# Fitting a minibinder to a cystatin-A-like surface

How can a small helical protein cover exposed aromatic rings while also accommodating the charged side chains and backbone groups beside them? That is the problem posed by this site on a cystatin-A-like protein from Poecilia, where strands, loops and part of a helix meet. Every structure and binding outcome described here is computed rather than measured.

Target sequence: MANTGKVAPYIPIDPVIIWTKVNFSTAAVHVICDQVMLNVMKETGKNYKEFKAVFYMKSDIYKNYVIKVYVGNEKYLHLSVGLSASPSGEQVVILKGVQKDHKWNDDLIPFNYEN

Starting binder, 94 residues: MEKETKEEKKLRKEFEKLAKELLKIVKSNLSKEEKKERIKRVFFKVALAIPSDQSERIFYRVLAQVFKKKEIKEKFREAQGEGALESLIEILAQ

Here is the predicted structure of the unmutated complex.
Amino acid sequence: MANTGKVAPYIPIDPVIIWTKVNFSTAAVHVICDQVMLNVMKETGKNYKEFKAVFYMKSDIYKNYVIKVYVGNEKYLHLSVGLSASPSGEQVVILKGVQKDHKWNDDLIPFNYEN
Amino acid sequence: MEKETKEEKKLRKEFEKLAKELLKIVKSNLSKEEKKERIKRVFFKVALAIPSDQSERIFYRVLAQVFKKKEIKEKFREAQGEGALESLIEILAQ
Repeated sequence: MANTGKVAPYIPIDPVIIWTKVNFSTAAVHVICDQVMLNVMKETGKNYKEFKAVFYMKSDIYKNYVIKVYVGNEKYLHLSVGLSASPSGEQVVILKGVQKDHKWNDDLIPFNYEN
Repeated sequence: MEKETKEEKKLRKEFEKLAKELLKIVKSNLSKEEKKERIKRVFFKVALAIPSDQSERIFYRVLAQVFKKKEIKEKFREAQGEGALESLIEILAQ
């Protein structure tokens, strides 16, 4: 199977099983969001005074979240965040991508920055 | 003490306002698509207001009191769960 610069999905025919639909943020999502905030500010070069997760989707298969975050002035980010466990069993949160300049009504769509 | 804190009272009042806004949209003569857009905006305001250690259930309790109808209360419960937001918007916009 030829690769053309993108990773082909291993099971391409049923993406709905992979991701939940969009729902309100939860306490767990807020914690994840807080844990990546500094990395987000480093990547975007901006110092956000507001940083609040409002909606999310998740994939238990990929251990990934996609999160809509309010950053003030009617502006939103969409974040892609991975979860893993450290050797000690602590949750490790990895920022996998940031999409800037979203509006409140932009659809939350799974994404990653590959490579 | 049994009395509501200042922060809890402010949140309850805000949720009452948002629930009444939803009721006005639901009762309106707007098209289904216009209702969905306005309802979505209200849910974004709710999402912003929910404290980080809480869930949307605190809003749903207020909503159930504003919307008096048993039928609507049952539809909210049925729509709850992962990925239920779009279903709830669809139900309210009917």

Each mutant is made from, and compared with, the working design, meaning the best binder so far. Substitutions are always in the binder and are carried forward only when the mutant ranks better.

## Around the target's Lys21 and Lys52

Problem: Ser87 has no steady contact with the target. What does Ser87→Asp do?

Solution: Predicted binding is unchanged. Asp87 forms a salt bridge with target Lys21, and binder Lys40 forms one with target Asp107. Exposed charge pairs may gain little over being surrounded by water.

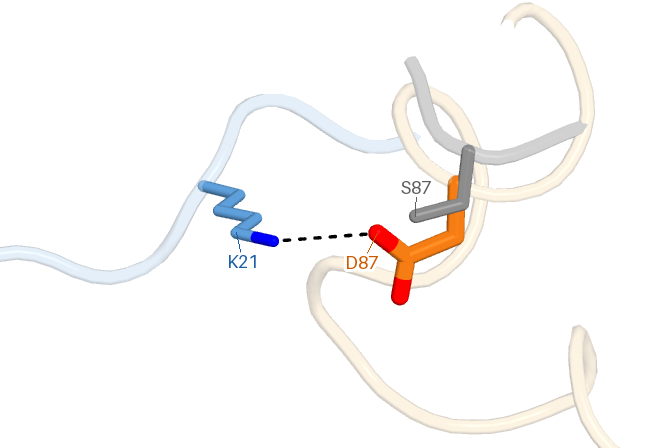
Ser87→Asp beside target Lys21, with the old side chain gray, the new one orange and target residues blue. Only one of the repeated predictions is pictured each time, with dashes for its possible hydrogen bonds; some don't hold up in repeat predictions, and the text doesn't count them.

Problem: Ala49, in helix 2, grazes target Lys52. How does Ala49→Tyr fare?

Solution: It ranks far worse. Tyr49 finds no steady partner, while binder Leu48, Ile50 and Ser52 lose contacts with target Val54, Lys52 and His30, respectively. The bulky ring probably displaces this whole stretch.

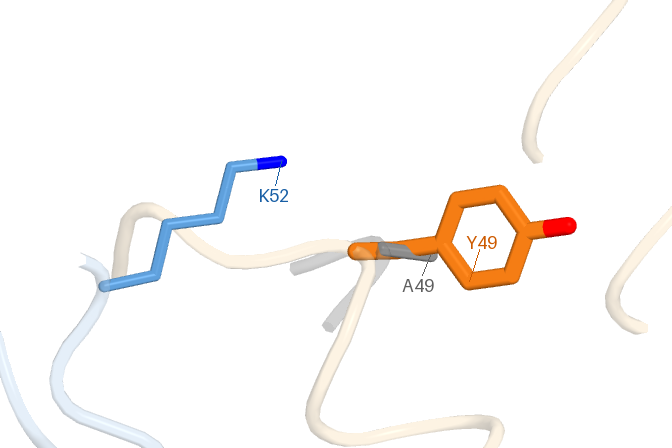
Ala49→Tyr beside target Lys52.

Problem: Glu82 rests on target Thr20, while Gly83 and Ala84 skim the target's Lys21 to Asn23 stretch. What follows from Glu82→Ile, Gly83→Ala and Ala84→Pro together?

Solution: The mutant ranks about the same. Pro84 packs against target Lys21, while Ile82 and Ala83 only brush target Asn23. The contacts gained and lost may cancel.

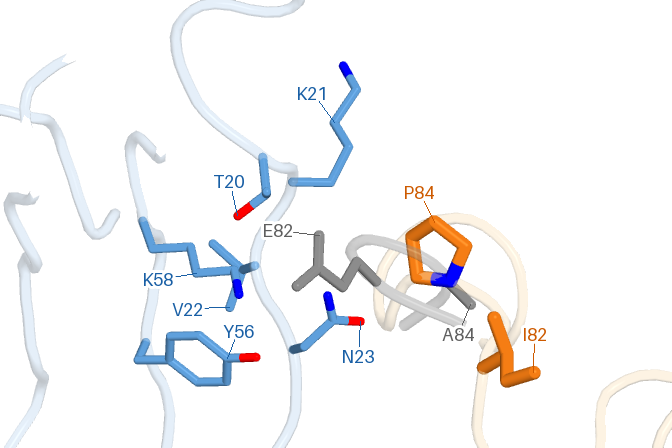
Ala84→Pro and Glu82→Ile near target Thr20, Lys21, Val22 and Asn23.

Problem: Lys40 lightly touches target Trp104, Asn105 and Asp107, Ser52 rests on target His30, and the Gly81 backbone hydrogen-bonds to target Asn23. What do Lys40→Phe, Ser52→Tyr and Gly81→Leu do together?

Solution: Predicted binding is reduced. Phe40 packs against target Phe55, Trp104 and Asn105. Tyr52 lies against target His30 and Lys52 and hydrogen-bonds to the target's Phe51 backbone, while Leu81 has no steady contact. Added packing does not guarantee a gain, and the cost cannot be assigned to one substitution.

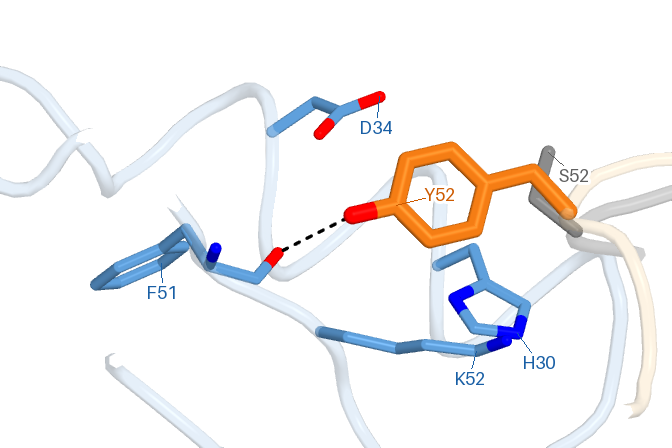
Ser52→Tyr with target His30, Asp34, Phe51 and Lys52.

Problem: Gly83, in a loop, brushes target Lys21 and Asn23. What is the effect of Gly83→Tyr?

Solution: By the model, the mutant is about as likely to bind. Tyr83 makes no steady target contact, so the ring presumably stays clear of the interface.

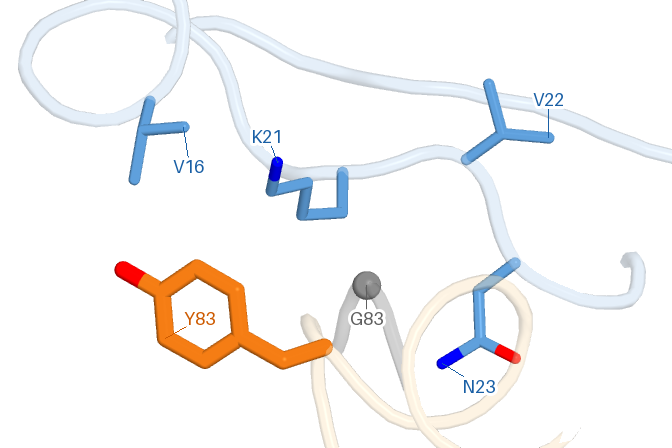
Gly83→Tyr near target Val16, Lys21, Val22 and Asn23.

Problem: Pro51, in the loop after helix 2, grazes target His30 and Lys52. How does Pro51→Phe rank?

Solution: It ranks far worse. Phe51 keeps those light contacts, but binder Ser52 leaves target His30 and binder Glu56 leaves target Phe24. Proline restricts the backbone and may hold its neighbours in place.

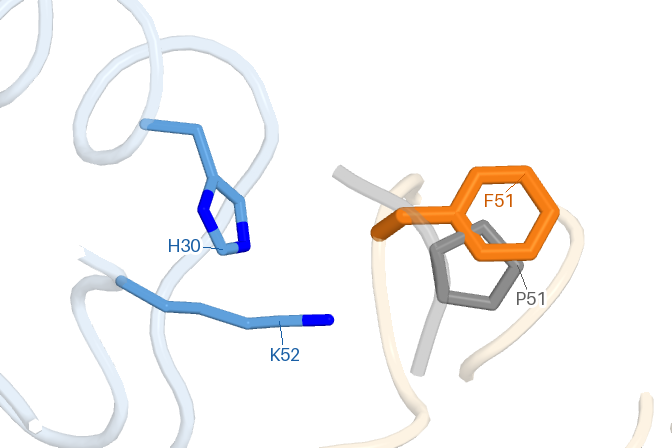
Pro51→Phe beside target His30 and Lys52.

## The target's aromatic rings: Phe24, Phe55 and Trp104

Problem: Ala47, in helix 2, sits against target Phe24, Val54 and Phe55. What does Ala47→Val do?

Solution: Predicted binding is greatly reduced, and the model cannot place the binder with confidence. The space probably fits a methyl group but not a branched side chain.

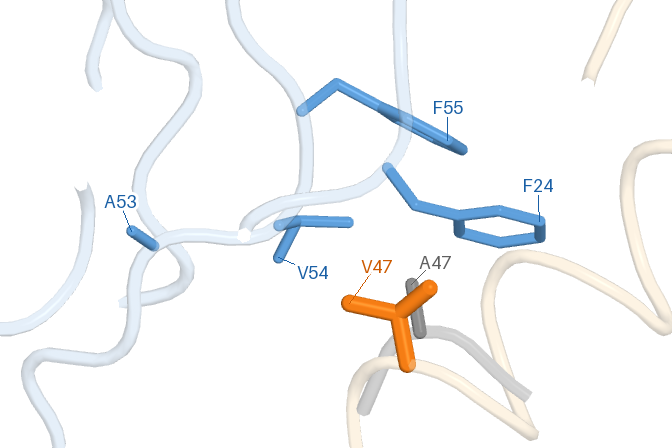
Ala47→Val among target Phe24, Ala53, Val54 and Phe55.

Problem: Lys40, in helix 2, skims target Trp104, Asn105 and Asp107. How does Lys40→Arg compare?

Solution: The mutant ranks worse. Arg40 packs against target Trp104, and binder Arg41 gains a salt bridge with target Glu74. These contacts do not explain the decline.

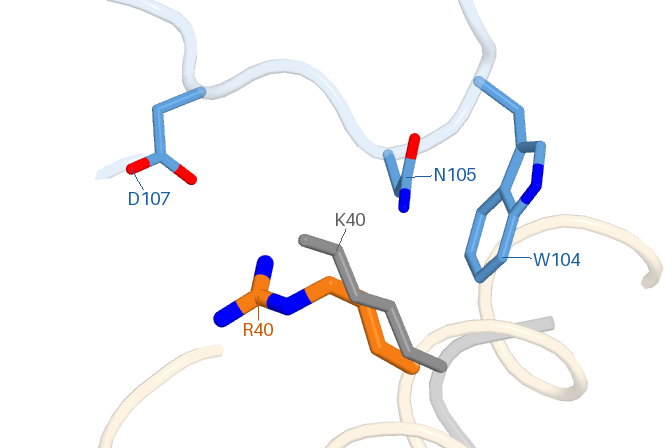
Lys40→Arg near target Trp104, Asn105 and Asp107.

Problem: Glu37 grazes target Trp104 and Asn105, and Gln54 has no steady partner. Ile50 packs against target Phe24, its backbone hydrogen-bonded to target Lys52. What comes of Glu37→Ala, Ile50→Asp and Gln54→Thr?

Solution: By the model, binding is far less likely, and no reliable arrangement of the complex emerges. Putting a charge against target Phe24 is a plausible cause, though this mutant does not isolate it.

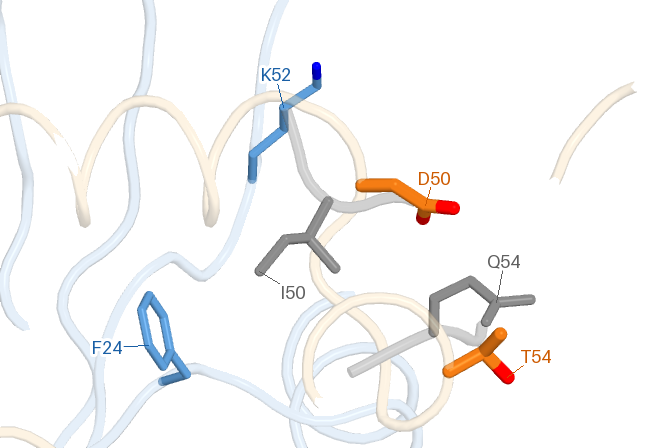
Ile50→Asp and Gln54→Thr with target Phe24 and Lys52.

Problem: The methyl group of Ala47 meets target Phe24, Val54 and Phe55. What happens with Ala47→Pro?

Solution: The mutant ranks far worse, and its position on the target is uncertain. Proline lacks the amide hydrogen that a helix uses and, like valine, is probably too bulky here.

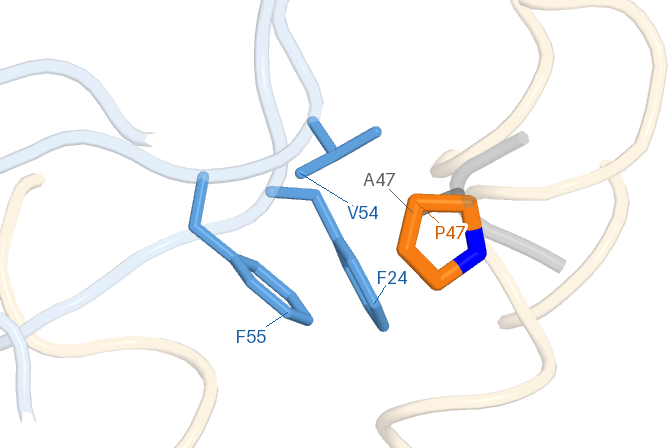
Ala47→Pro among target Phe24, Val54 and Phe55.

Problem: Tyr60, in helix 3, lightly touches target Phe24. How does Tyr60→Asn fare?

Solution: Predicted binding is sharply reduced. Asn60 has no steady target contact, and binder Ile50 and Glu56 both come away from target Phe24. The tyrosine may support the loop that carries them.

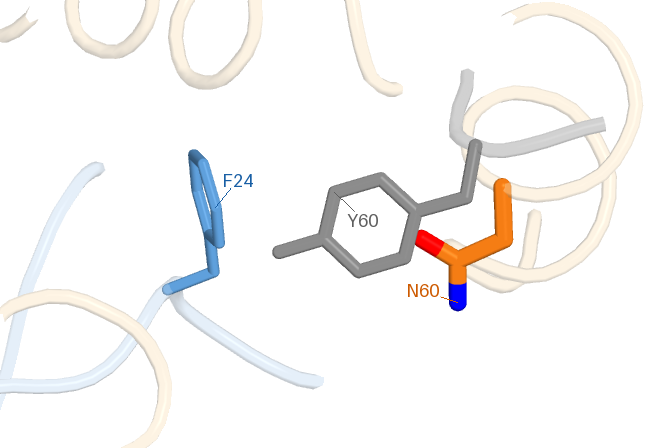
Tyr60→Asn near target Phe24.

Problem: Glu37 brushes target Trp104 and Asn105, Glu56 rests on target Phe24, and Leu85 covers target Val22, Phe24 and Phe55. What do Glu37→Val, Glu56→Asp and Leu85→Ser do?

Solution: The combination ranks worse. Val37 has no steady contact, Asp56 still meets target Phe24, and Ser85 only grazes target Val22 and Asn23. Binder Lys40 gains a salt bridge with target Asp107. Losing leucine's nonpolar packing is the likeliest cost, although the other substitutions may contribute.

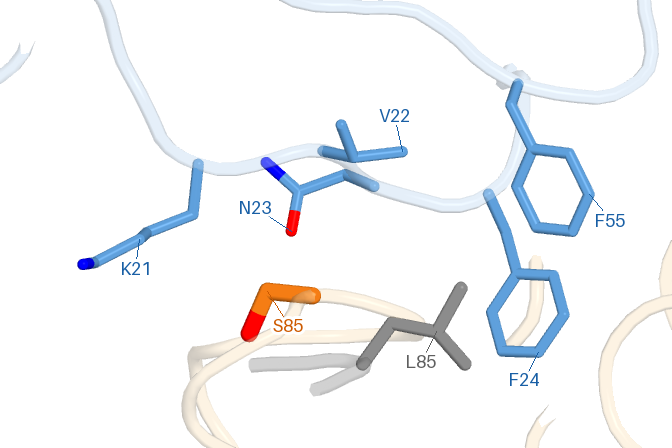
Leu85→Ser with target Lys21, Val22, Asn23, Phe24 and Phe55.

Problem: Phe43, in helix 2, lies against target Phe24. What is the effect of Phe43→Leu?

Solution: Predicted binding is improved, and Leu43 enters the working design. It touches target Phe24 and Phe55 only lightly, so added packing is not an evident cause. A smaller side chain may let the helix settle more comfortably.

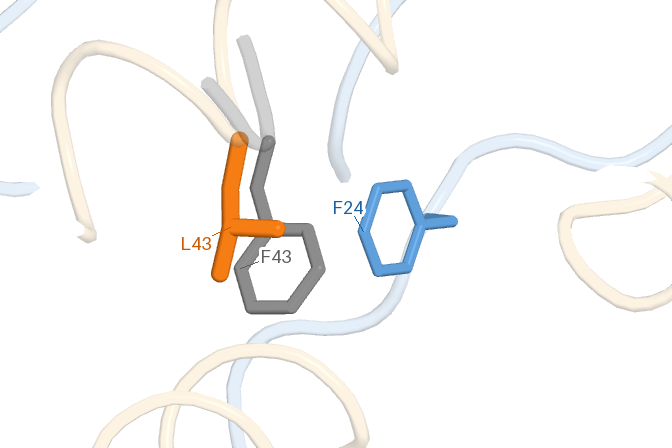
Phe43→Leu beside target Phe24.

Problem: Leu85, in helix 5, now packs against target Val22 and Phe55. How does Leu85→Met rank?

Solution: It ranks far worse. Met85 reaches target Val22, Phe24 and Phe55, and binder Glu86 also meets target Val22, so the contacts do not explain the loss. Leucine may offer a compact nonpolar shape that neither flexible methionine nor small, polar serine supplies.

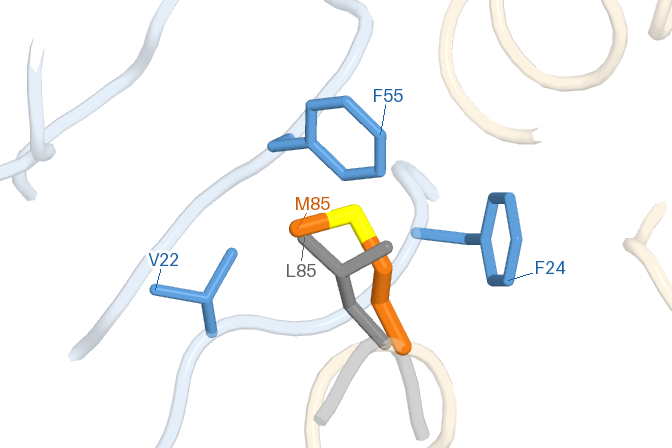
Leu85→Met among target Val22, Phe24 and Phe55.

## The binder loop facing target His30 and Lys52

Problem: Pro51 now just brushes target Lys52. What does Pro51→Asp do?

Solution: The model finds binding far less likely. Asp51 grazes target His30 and Lys52 without forming a salt bridge. Binder Val46 gains contact with target Phe24, but binder Ser52 leaves target His30, as it does with Phe51. Such different replacements having the same effect suggests that proline shapes the loop.

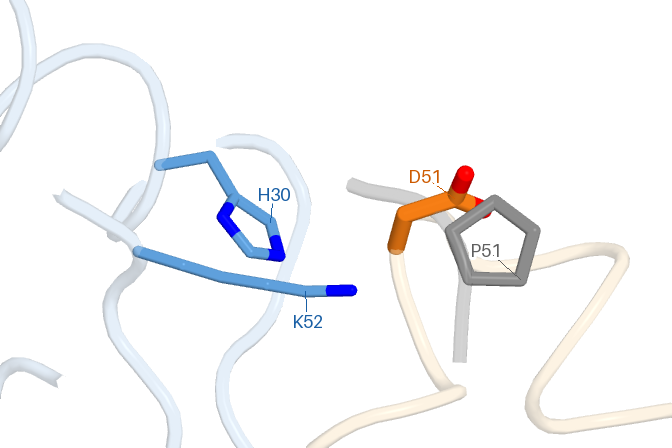
Pro51→Asp beside target His30 and Lys52.

Problem: Ile50 meets target Phe24 with its side chain and target Lys52 with a backbone hydrogen bond. How does Ile50→Phe fare?

Solution: Predicted binding is greatly reduced. Phe50 keeps neither contact, binder Pro51 replaces Ser52 against target His30, and binder Glu56 leaves target Phe24. The ring, although nonpolar, probably forces the loop to rearrange.

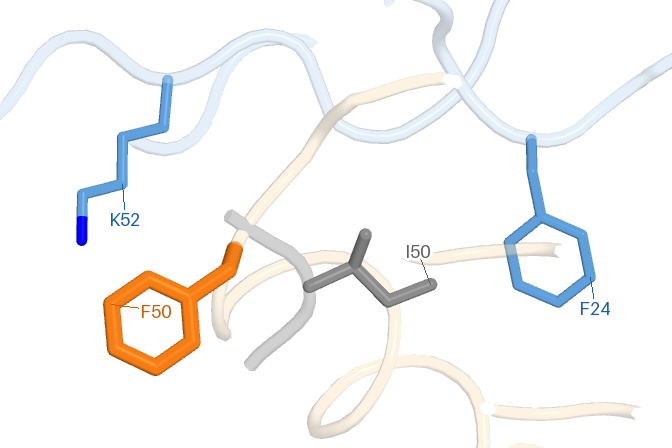
Ile50→Phe with target Phe24 and Lys52.

Problem: Starting from those same contacts with target Phe24 and Lys52, what does Ile50→Glu do?

Solution: The mutant ranks far worse. Glu50 only skims target Lys52, and binder Ser52 loses target His30. Binder Val46 meets target Phe24 and binder Glu82 forms a salt bridge with target Lys58, but these do not compensate. Position 50 appears to need both nonpolar character and a suitable size.

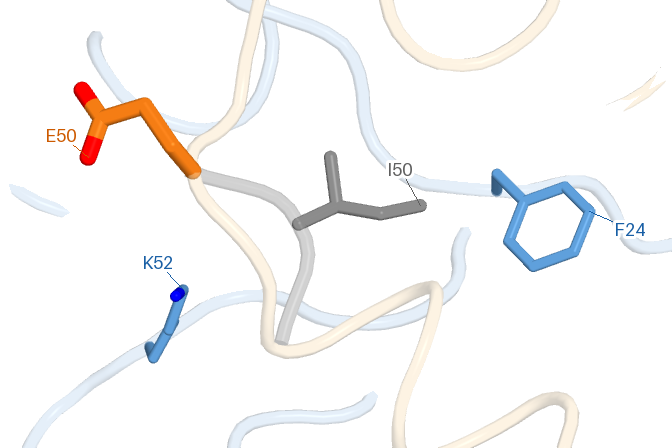
Ile50→Glu with target Phe24 and Lys52.

## Around the target's Trp104, Asn23 and Phe55

Problem: Glu37 grazes target Trp104 and Asn105. Gly81 now only brushes target Asn23, which hydrogen-bonds to the binder's Ala84 backbone. What follows from Glu37→Phe, Gly81→Lys and Ala84→Ser?

Solution: The mutant ranks better, and all three substitutions join the working design. Phe37 packs against target Trp104 and Ser84 against target Lys21, while Lys81 has no steady partner. Binder Lys40 gains a hydrogen bond to the target's Asn105 backbone, and binder Val46 meets target Phe24. Pairing the aromatic rings may help, but no substitution can be credited alone.

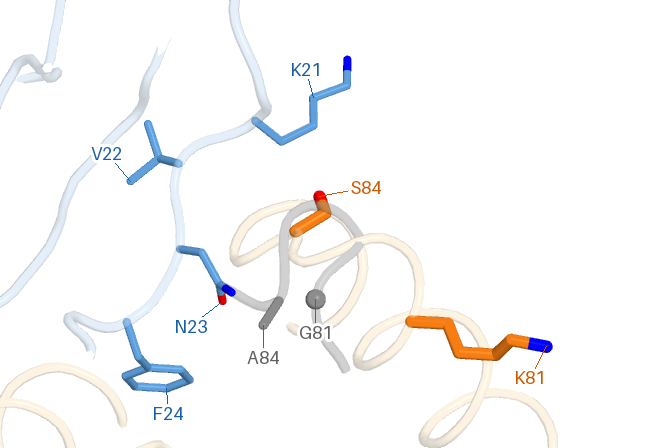
Ala84→Ser and Gly81→Lys near target Lys21, Val22, Asn23 and Phe24.

Problem: Phe44, in helix 2, contacts target Val54, Phe55, Lys68, Tyr76 and Trp104. What is the effect of Phe44→Val?

Solution: By the model, binding is more likely, and Val44 is kept. It packs only against target Phe55. The large ring may crowd the target's strands, though the contacts alone do not establish this.

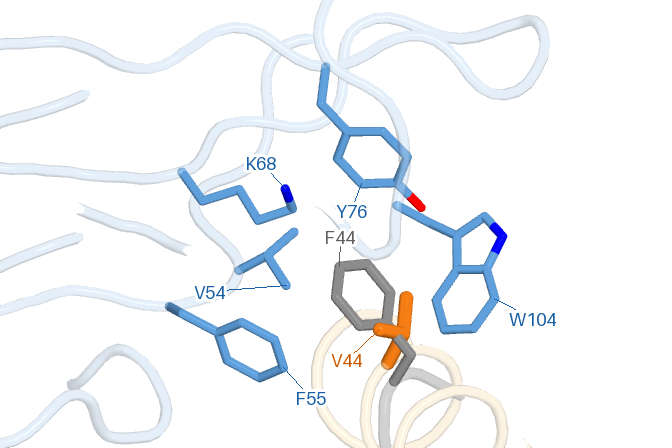
Phe44→Val with target Val54, Phe55, Lys68, Tyr76 and Trp104.

## The whole interface

The best design carries Glu37→Phe, Phe43→Leu, Phe44→Val, Gly81→Lys and Ala84→Ser. It ranks far better than the starting binder, and its interface is predicted with confidence.

Final sequence: MEKETKEEKKLRKEFEKLAKELLKIVKSNLSKEEKKFRIKRVLVKVALAIPSDQSERIFYRVLAQVFKKKEIKEKFREAQKEGSLESLIEILAQ

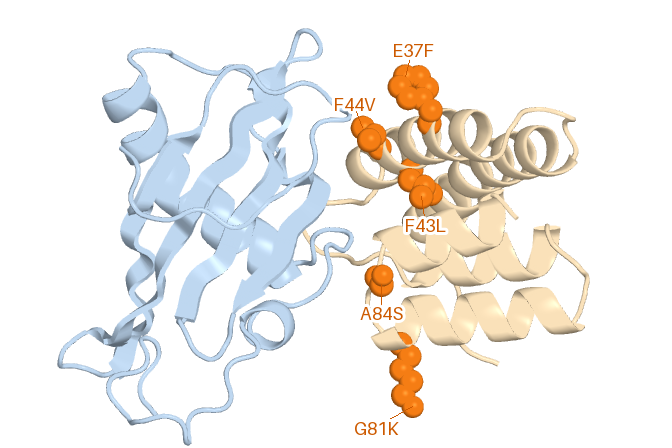
The final complex, with the target pale blue, the binder pale orange and side chains that differ from the start as orange spheres.

The predictions favor compact nonpolar side chains over target Phe24, Val54 and Phe55. The binder supplies Leu43, Val44, Val46 and the small Ala47 from helix 2, Ile50 from the following loop, and Leu85 from helix 5. The backbones of binder Leu48 and Ile50 hydrogen-bond to target Lys52, and binder Ser52 rests on target His30. Binder Ala49, Pro51 and Tyr60 seem to support this arrangement despite touching the target very little.

Around target Trp104, the favored design places an aromatic Phe37 beside Lys40 and Arg41, whose charges pair with target Asp107 and Glu74, respectively. Binder positions 81 to 84 and 87 appear more tolerant of change.

The predictions argue against phenylalanine at binder positions 43, 44 and 50, added bulk at 47 or 49, a negative charge at 50, and the tested replacements of Lys40, Pro51, Tyr60 and Leu85. On this surface, they favor a side chain that fits over one that simply adds contacts.